The target, an Ltp family lipoprotein from Pseudomonadota: MSRIDYGDISMKFMKIVVTTFLFVSASTWAGDLTGPQNNAARTAKQYLSMSGFSRDGLIQQLSSDAGDGFEISDATVAVDSLNVDWNHQAVKSAKQYLSMMGFSCKGLINQLSSSSGDQFTVEQATHGAKQSGGC

The starting design, an 84-residue minibinder: MSKEEEREEAKKILFRFIDYMLDRYLKRGGLGNMFNPESIKELKEKLENKVEELMKNYKGLDEEDLEEIFEELFEFFKEEIKKQ

Modelled complex:
């Protein structure tokens, strides 16, 4: 008794269904990210897995010529789509700074919130400095 | 994407992340007065070499692998900073 190779048939059927669905239904992207925005979101997730970032700092990293070169509007939509806990990111960033060097409470808040530093809001930076033990 | 293409993409993101770390901690951060451009270039080369060494220990380079590589890279970075 011969059996059909379910794995091969299922894989080919899946590819056909996915391709047809993408060509026929614009609704798969309605409320979804565009191609460039999806790429920016994937890259943003990689950065967030490696370091703490503020919202504006992550958008800047994604959109700068020295970084990944995404359009700023695409990077913004992508970062906002991730629903990041920016207070937690401020804690992560504060801990990373404290693991490398000493800071006063005010110095750490300034490093986290400065436009030339990490660009957290003052409220986020204060939360991060307190929860990391820097205040 | 082939395994080779995946590894090259991962290496690119890790190298861009090296530039980010150097900018964040040295150029913008409180460690900037410890380093000049020549010392930053030497540190960057050490970090790049460390990335390539670390990548040899991983067959896949998924998000969890990149997080582990970064943790080791960041510890290496901290040790190199302490030598100053």
């Amino acid at each position: 008794m011969s059996r059909i190779d379910y794995g091969d048939i299922s894989m080919k059927f899946m590819k056909i269904v996915v391709t047809t669905f993408l060509f026929v239904s614009a609704s798969t992207w309605a409320g979804d990210l565009t191609g460039p925005q999806n790429n920016a979101a994937r890259t943003a997730k990689q950065y967030l897995s490696m370091s703490g970032f503020s919202r504006d700092g992550l958008i800047q990293q994604l959109s700068s010529d020295a970084g990944d070169g995404f359009e700023i509007s695409d990077a913004t939509v992508a970062v906002d789509s991730l629903n990041v806990d920016w207070n937690h990111q401020a804690v992560k960033s504060a801990k990373q700074y404290l693991s490398m060097m000493g800071f006063s409470c005010k110095g750490l808040i300034n490093q986290l919130s400065s436009s030339s530093g990490d660009q957290f809001t003052v409220e986020q930076a204060t939360h991060g400095a307190k929860q990391s033990g820097g205040c | 994407m082939s395994k080779e293409e995946e590894r090259e993409e991962a290496k690119k993101i890790l190298f861009r992340f090296i530039d980010y770390m150097l900018d964040r901690y040295l150029k913008r951060g409180g460690l900037g007065n410890m380093f000049n451009p020549e010392s930053i270039k030497e540190l960057k080369e050490k970090l790049e070499n460390k990335v390539e060494e670390l990548m040899k220990n991983y067959k896949g380079l998924d998000e969890e692998d990149l997080e582990e590589i970064f943790e080791e890279l960041f510890e290496f970075f901290k040790e190199e900073i302490k030598k100053q």

The binder's first and third helices lay across two helical stretches of the target, one bearing Gln46, Tyr47 and Met50, the other Gln96, Tyr97 and Met100. Nearby target loops supplied Phe53 and the acidic Asp68 and Asp118. All structures and binding effects described here were computed, not measured.

## Mutant 1: K78F

Binder Lys78, in helix 3, rested against target Met100. K78F was predicted to make a poorer binder than the starting design. The phenylalanine touched target Ser99 as well as Met100, but binder Tyr20 lost contact with target Gln61. The local gain may not have paid for that loss, and Lys78 stayed.

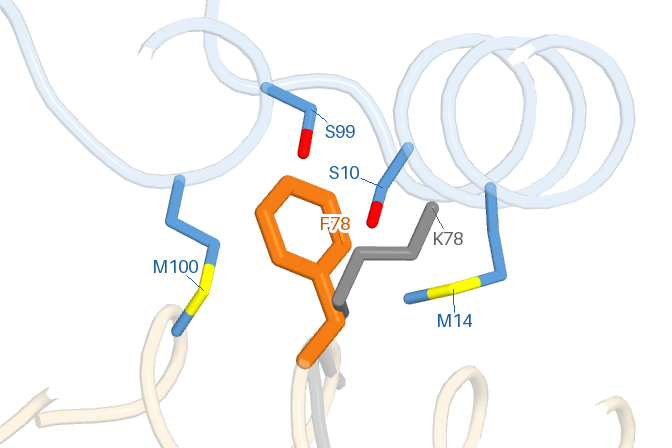
K78F near target Ser99 and Met100, with the old side chain gray, the new one orange and target residues blue. The close-ups each come from a single predicted structure, whose polar contacts are dashed; the discussion ignores those that don't recur across predictions.

## Mutant 2: I13Y, Y20T, F74L, F77Y

In helix 1, Ile13 touched target Tyr47, and Tyr20 met target Phe53 and Gln61. In helix 3, Phe74 and Phe77 lay against target Met100, with Phe74 also reaching Gln96. Together, the mutations probably caused a large loss in predicted affinity. No reliable bound structure emerged, so the cause could not be traced, and the starting design stood.

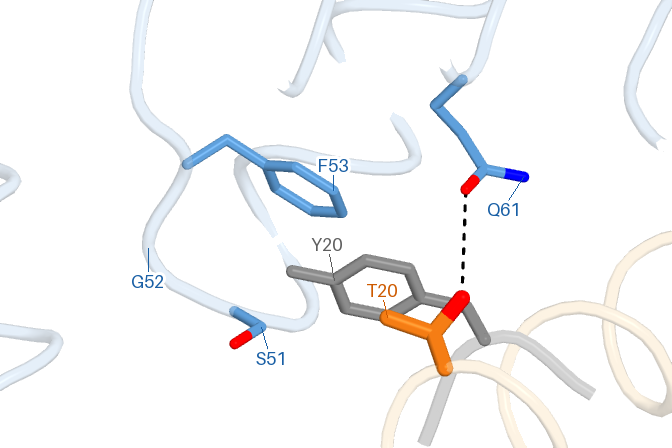
Y20T near target Phe53 and Gln61.

## Mutant 3: Y20H

Tyr20, which spanned target Phe53 and Gln61, was changed alone. The modeled complex suggested that Y20H tightened binding, and this became the best design so far. Histidine kept the Phe53 contact without Gln61, while binder Phe74 left target Gln96. A compact polar ring may have fitted better, although the contacts did not explain the gain.

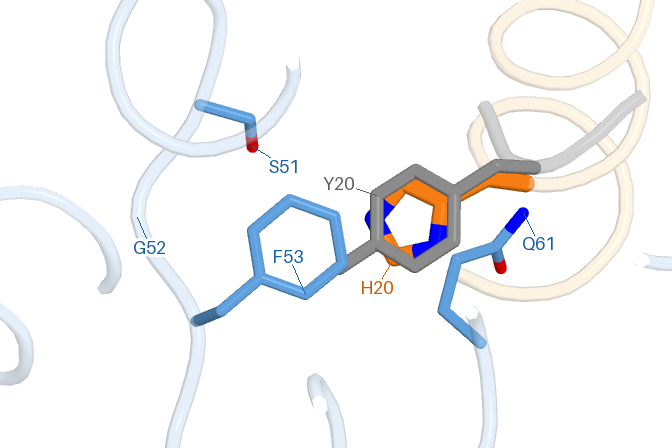
Y20H near target Ser51, Phe53 and Gln61.

## Mutant 4: R24K, G29A

In helix 1, Arg24 hydrogen-bonded to target Ser51, Ser93, Gln96 and Tyr97 and formed a salt bridge with Asp118. Gly29 only grazed target Gln111. Predicted affinity rose above that of the best design so far, and both mutations were kept. Lysine retained the salt bridge, the Ser93 bond and packing against Tyr97, while alanine reached target Met101. Alanine also favors helices more than glycine does, but neither mutation could be credited alone.

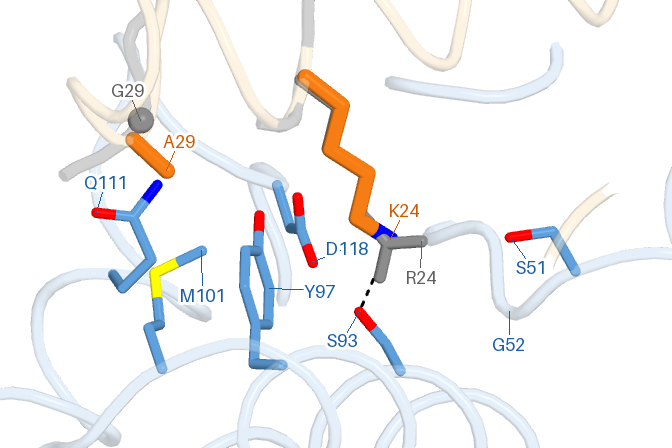
R24K and G29A near target Ser93, Tyr97, Met101 and Asp118.

## Mutant 5: R28K, F70Y

Arg28, in helix 1, touched target Ser116, hydrogen-bonded to the Gly117 backbone and paired with Asp118. Phe70, in helix 3, lay against target Met50. The likely result was no change in predicted binding, so neither mutation was adopted. Tyrosine preserved the Met50 contact, while lysine kept only Ser116, suggesting that the arginine's polar links were dispensable.

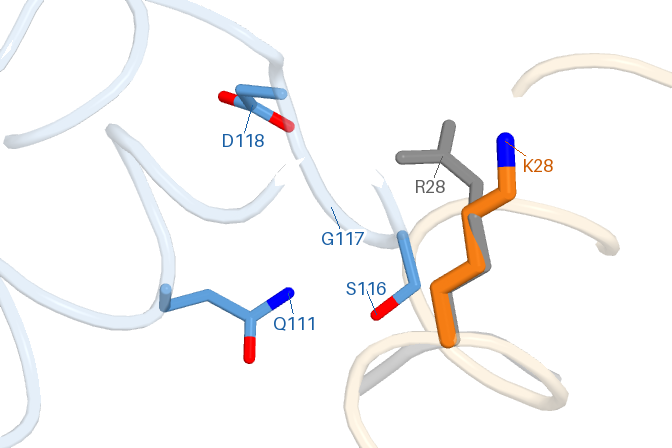
R28K near target Ser116, Gly117 and Asp118.

## Mutant 6: L66Y

Leu66, in helix 3, barely reached target Gln46 and Met50. With L66Y, predicted binding improved, and the mutation was carried forward. Tyrosine packed against both residues, and binder Leu14 also met Met50. The larger ring probably filled space that leucine had left open.

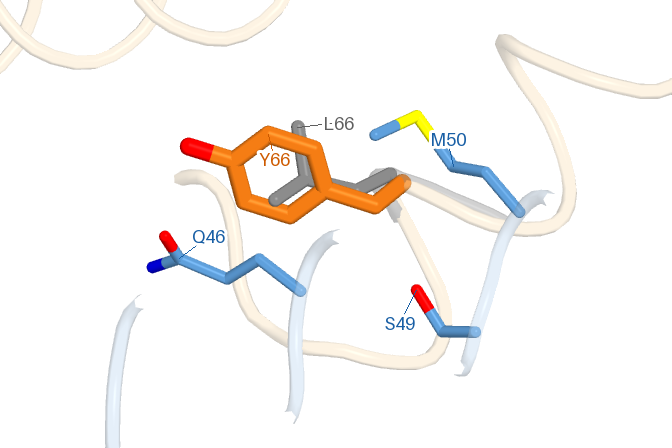
L66Y near target Gln46, Ser49 and Met50.

## Mutant 7: I13V, Y25F, R28K, E63L

Ile13 touched target Thr43 and Tyr47, and Tyr25, also in helix 1, met target Tyr97 and Met100. Arg28 engaged the target's Ser116–Asp118 loop, while Glu63, in helix 3, lay against target Lys45. The combination was predicted to bind better than the best design so far and replaced it.

Val13 kept only Tyr47, Phe25 added target Gln96, and Leu63 added target Gln46. Lys28 packed against target Ser116 and Gly117, its backbone hydrogen-bonding to Gln111. More nonpolar packing may have helped, though individual contributions were unresolved.

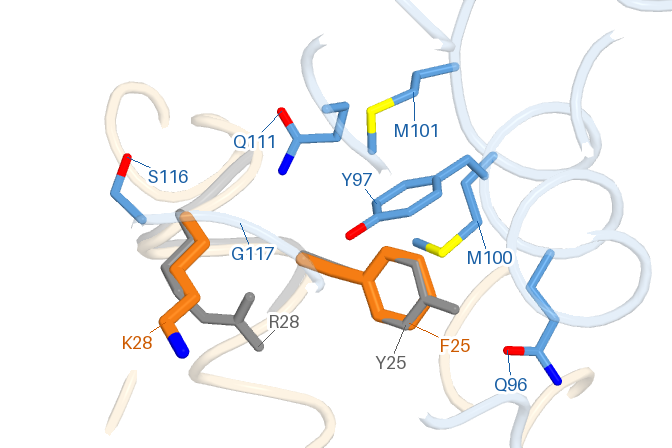
Y25F and R28K near target Gln96, Tyr97, Met100, Gln111 and Ser116.

## Mutant 8: L63W, F77L

Leu63 rested on target Lys45 and Gln46, and Phe77 on target Met100. The pair probably lowered predicted affinity and was dropped. Both replacements kept the same partners, and binder Tyr66 even gained a hydrogen bond to target Gln46, so the contacts offered no clear explanation.

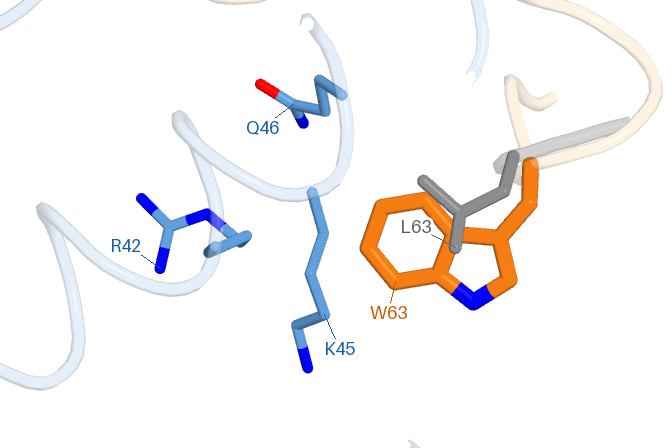
L63W near target Arg42, Lys45 and Gln46.

## Mutant 9: L14W, F70I

Leu14, in helix 1, and Phe70 both touched target Met50. Modeling suggested that these mutations left binding essentially unchanged, and neither was kept. Tryptophan and isoleucine still met Met50, while small gains and losses appeared elsewhere. The flexible methionine apparently accommodated different nonpolar shapes.

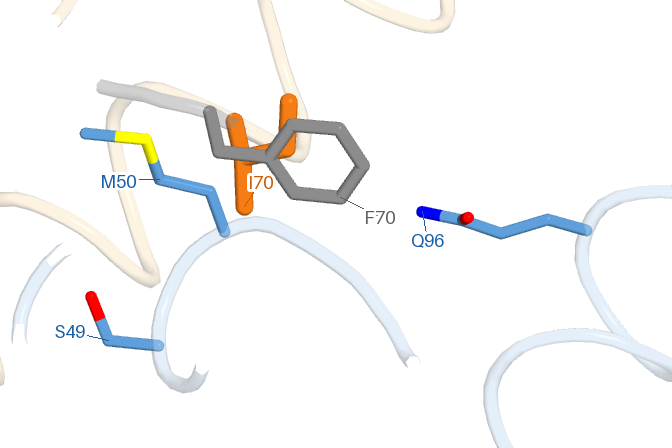
F70I near target Ser49, Met50 and Gln96.

## Mutant 10: R16G, F70Y

Arg16, in helix 1, lay against target Gly67 and formed a salt bridge with Asp68, while Phe70 touched target Met50. Predicted binding moved neither up nor down, and the best design so far remained. Gly16 made only a backbone hydrogen bond to target Gln61, and Tyr70 added a hydrogen bond to target Gln96. Either the lost salt bridge mattered little or new contacts, including one between binder Glu9 and target Arg42, compensated.

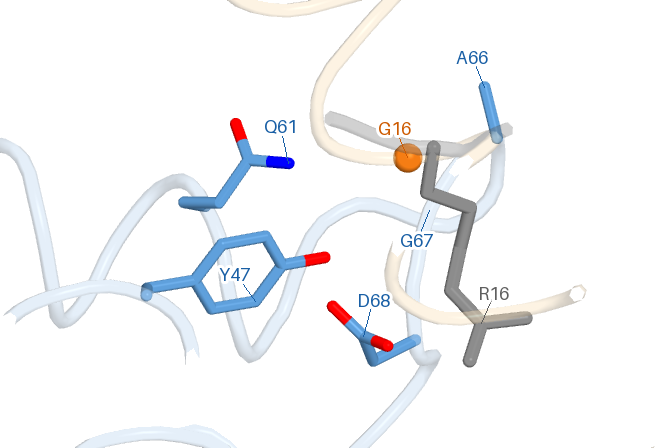
R16G near target Gln61, Gly67 and Asp68.

## Mutant 11: Y66A, E67R

Tyr66 packed against target Gln46 and Met50, while neighboring Glu67 brushed target Ser49. The prediction was that binding likely worsened, so the pair was discarded. Arginine settled against Ser49, but alanine hardly reached the target, and binder Leu14 left Met50. Removing the ring probably undid the benefit of L66Y, although the arginine could have contributed.

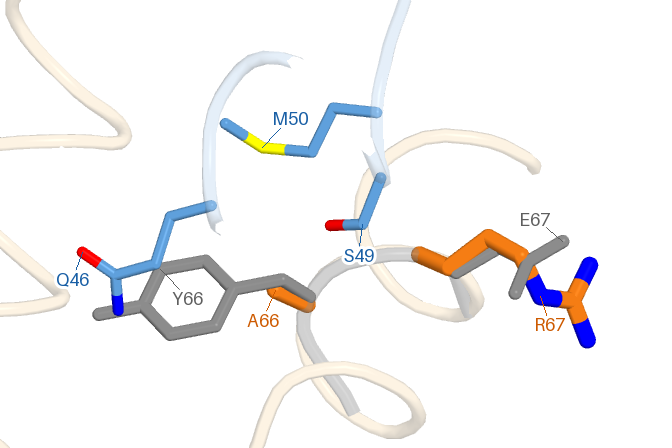
Y66A and E67R near target Gln46, Ser49 and Met50.

## Mutant 12: F70Y

Phe70, against target Met50, was now mutated alone. Predicted binding held steady, and phenylalanine stayed. Tyrosine kept the packing and hydrogen-bonded to target Gln96. Such a bond can add little, because both partners must give up bonds to water.

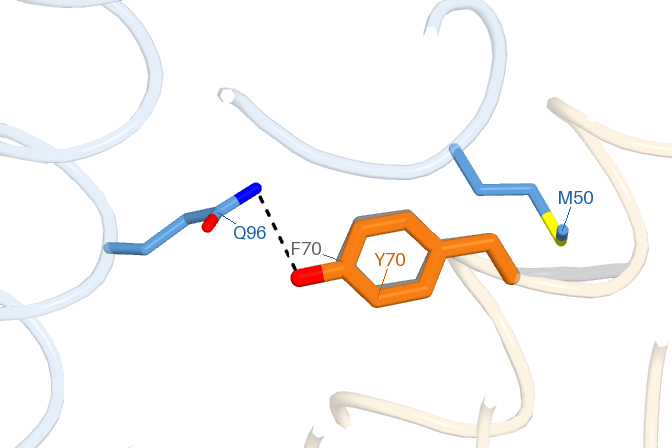
F70Y near target Met50 and Gln96.

## Mutant 13: F17A, K59E, F70Y, I81V

Phe17, in helix 1, contacted target Tyr47, Met50, Ser51 and Phe53. Loop residue Lys59 had no lasting partner, Phe70 touched target Met50, and Ile81, in helix 3, skimmed target Met100. This mutant was predicted to bind better than the best design so far, and all its mutations were kept.

Ala17 retained only Met50, and Glu59 stayed clear of the target. However, Tyr70 added target Ser51, Val81 packed against Met100, and binder His20 and Glu67 met target Gln61 and Ser49, respectively. Removing a bulky ring may have let the helices settle closer, but that effect was not isolated.

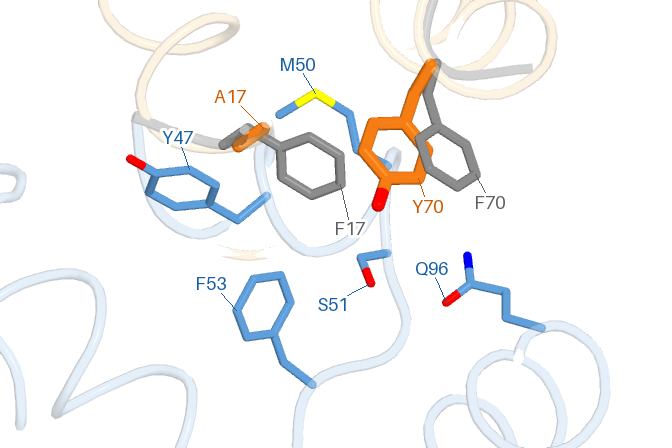
F17A and F70Y near target Tyr47, Met50, Ser51 and Phe53.

## Mutant 14: F74H

Phe74 lay against target Gln96 and Met100. F74H probably made no real difference to predicted affinity and was not adopted. Histidine kept Met100 and exchanged the Gln96 contact for a hydrogen bond to target Ser99, apparently an even trade.

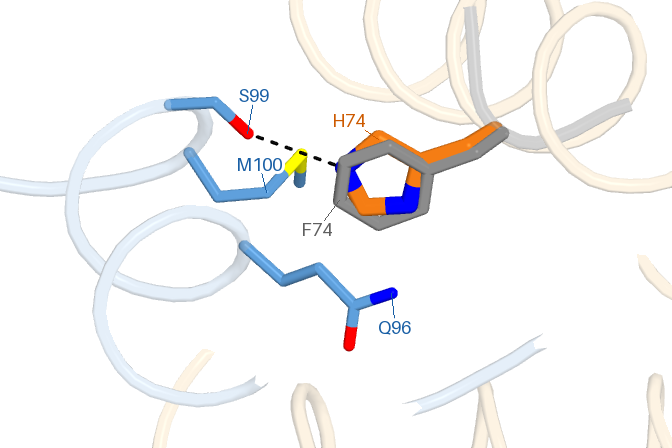
F74H near target Gln96, Ser99 and Met100.

## Mutant 15: F25M, K28E, Y66H, K78S

Phe25 covered target Gln96, Tyr97 and Met100, and Lys28 met target Gln111, Ser116 and Gly117. Tyr66 touched target Met50 and hydrogen-bonded to Gln46, while Lys78 reached target Ser99 and Met100. The modeled complex suggested looser binding, and the mutations were set aside.

Glu28 sat near the like charge of target Asp118. Binder Met25 lost Met100, His66 lost the hydrogen bond, and Ser78 lost Ser99. Repulsion and thinner packing were both plausible causes.

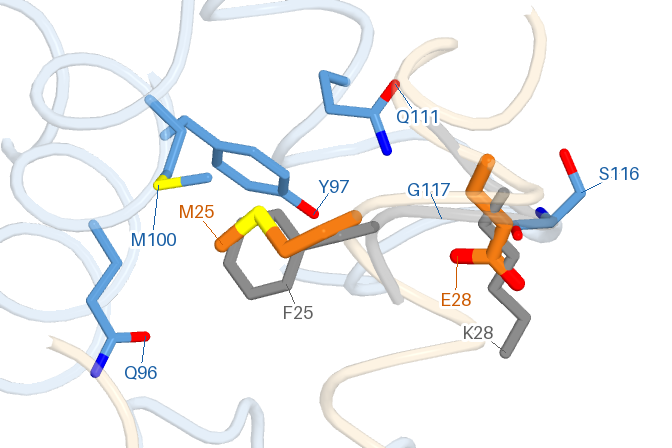
F25M and K28E near target Tyr97, Met100, Ser116 and Gly117.

## Mutant 16: V13Y

Val13 rested against target Tyr47. Predicted binding fell after V13Y, so valine stayed. The new tyrosine left Tyr47, packing against target Thr43 and Gln46 and hydrogen-bonding to Thr43. It was probably too large for valine's niche, which may also have hurt mutant 2.

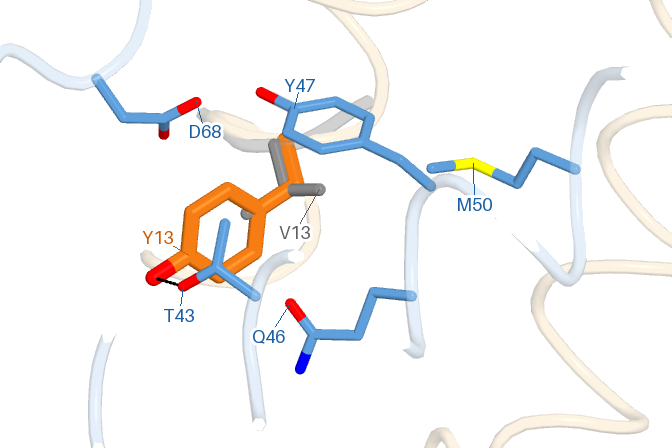
V13Y near target Thr43, Gln46 and Tyr47.

## Mutant 17: R16F, L63I, E67R, F74H

Arg16 engaged target Gln61, Gly67 and Asp68. Leu63 touched target Lys45 and Gln46, Glu67 met target Ser49, and Phe74 met target Gln96 and Met100. The likely outcome was no change in predicted binding, and nothing was carried forward. Phe16 lost its hydrogen bond to Gly67 and the salt bridge but kept the packing. Ile63 and Arg67 retained their partners, and His74 kept Met100. Again, pairing with Asp68 appeared dispensable.

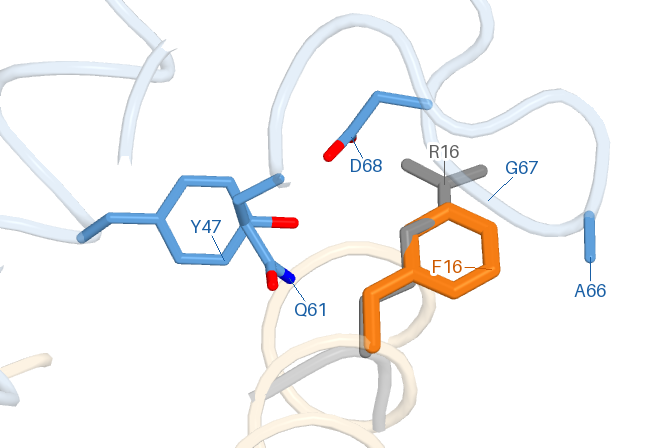
R16F near target Gln61, Gly67 and Asp68.

## What the target favored

Mutant 13 was the best design overall, predicted to bind far better than the starting design through a confidently modeled interface.

Its sequence: MSKEEEREEAKKVLFRAIDHMLDKFLKKAGLGNMFNPESIKELKEKLENKVEELMKNYEGLDLEDYEEIYEELFEFFKEEVKKQ

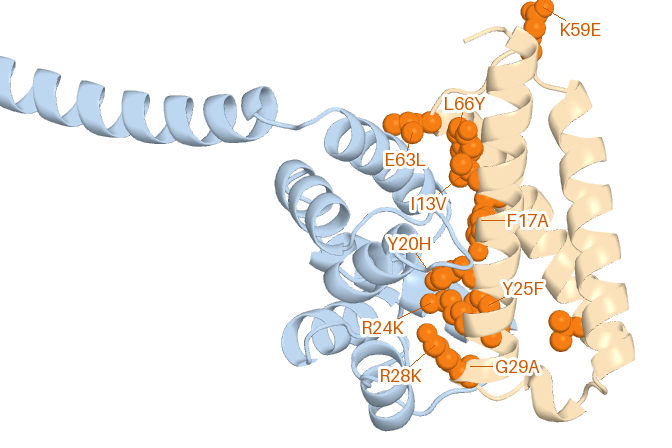
The final complex, with the target pale blue, the binder pale orange and side chains that differ from the start as orange spheres.

The predictions favored packing around target Met50 and Met100. Near Met50, the clearest gain came from tyrosine at binder position 66, while position 70 accepted phenylalanine, tyrosine or isoleucine. Binder Phe25, Phe74, Phe77 and Val81 surrounded Met100, with histidine tolerated at 74.

Along helix 1, the favored designs had small side chains at 13, 17 and 29, histidine at 20 against target Phe53, and lysines at 24 and 28 near target Asp118. Of these, only His20 was shown to help alone. Charge at binder position 16 appeared optional.

The predictions argued against tyrosine at 13 and phenylalanine at 78 and, less certainly, against shrinking Tyr66, replacing Phe77 or placing an acid at 28. Fit seemed to matter more than added hydrogen bonds or salt bridges.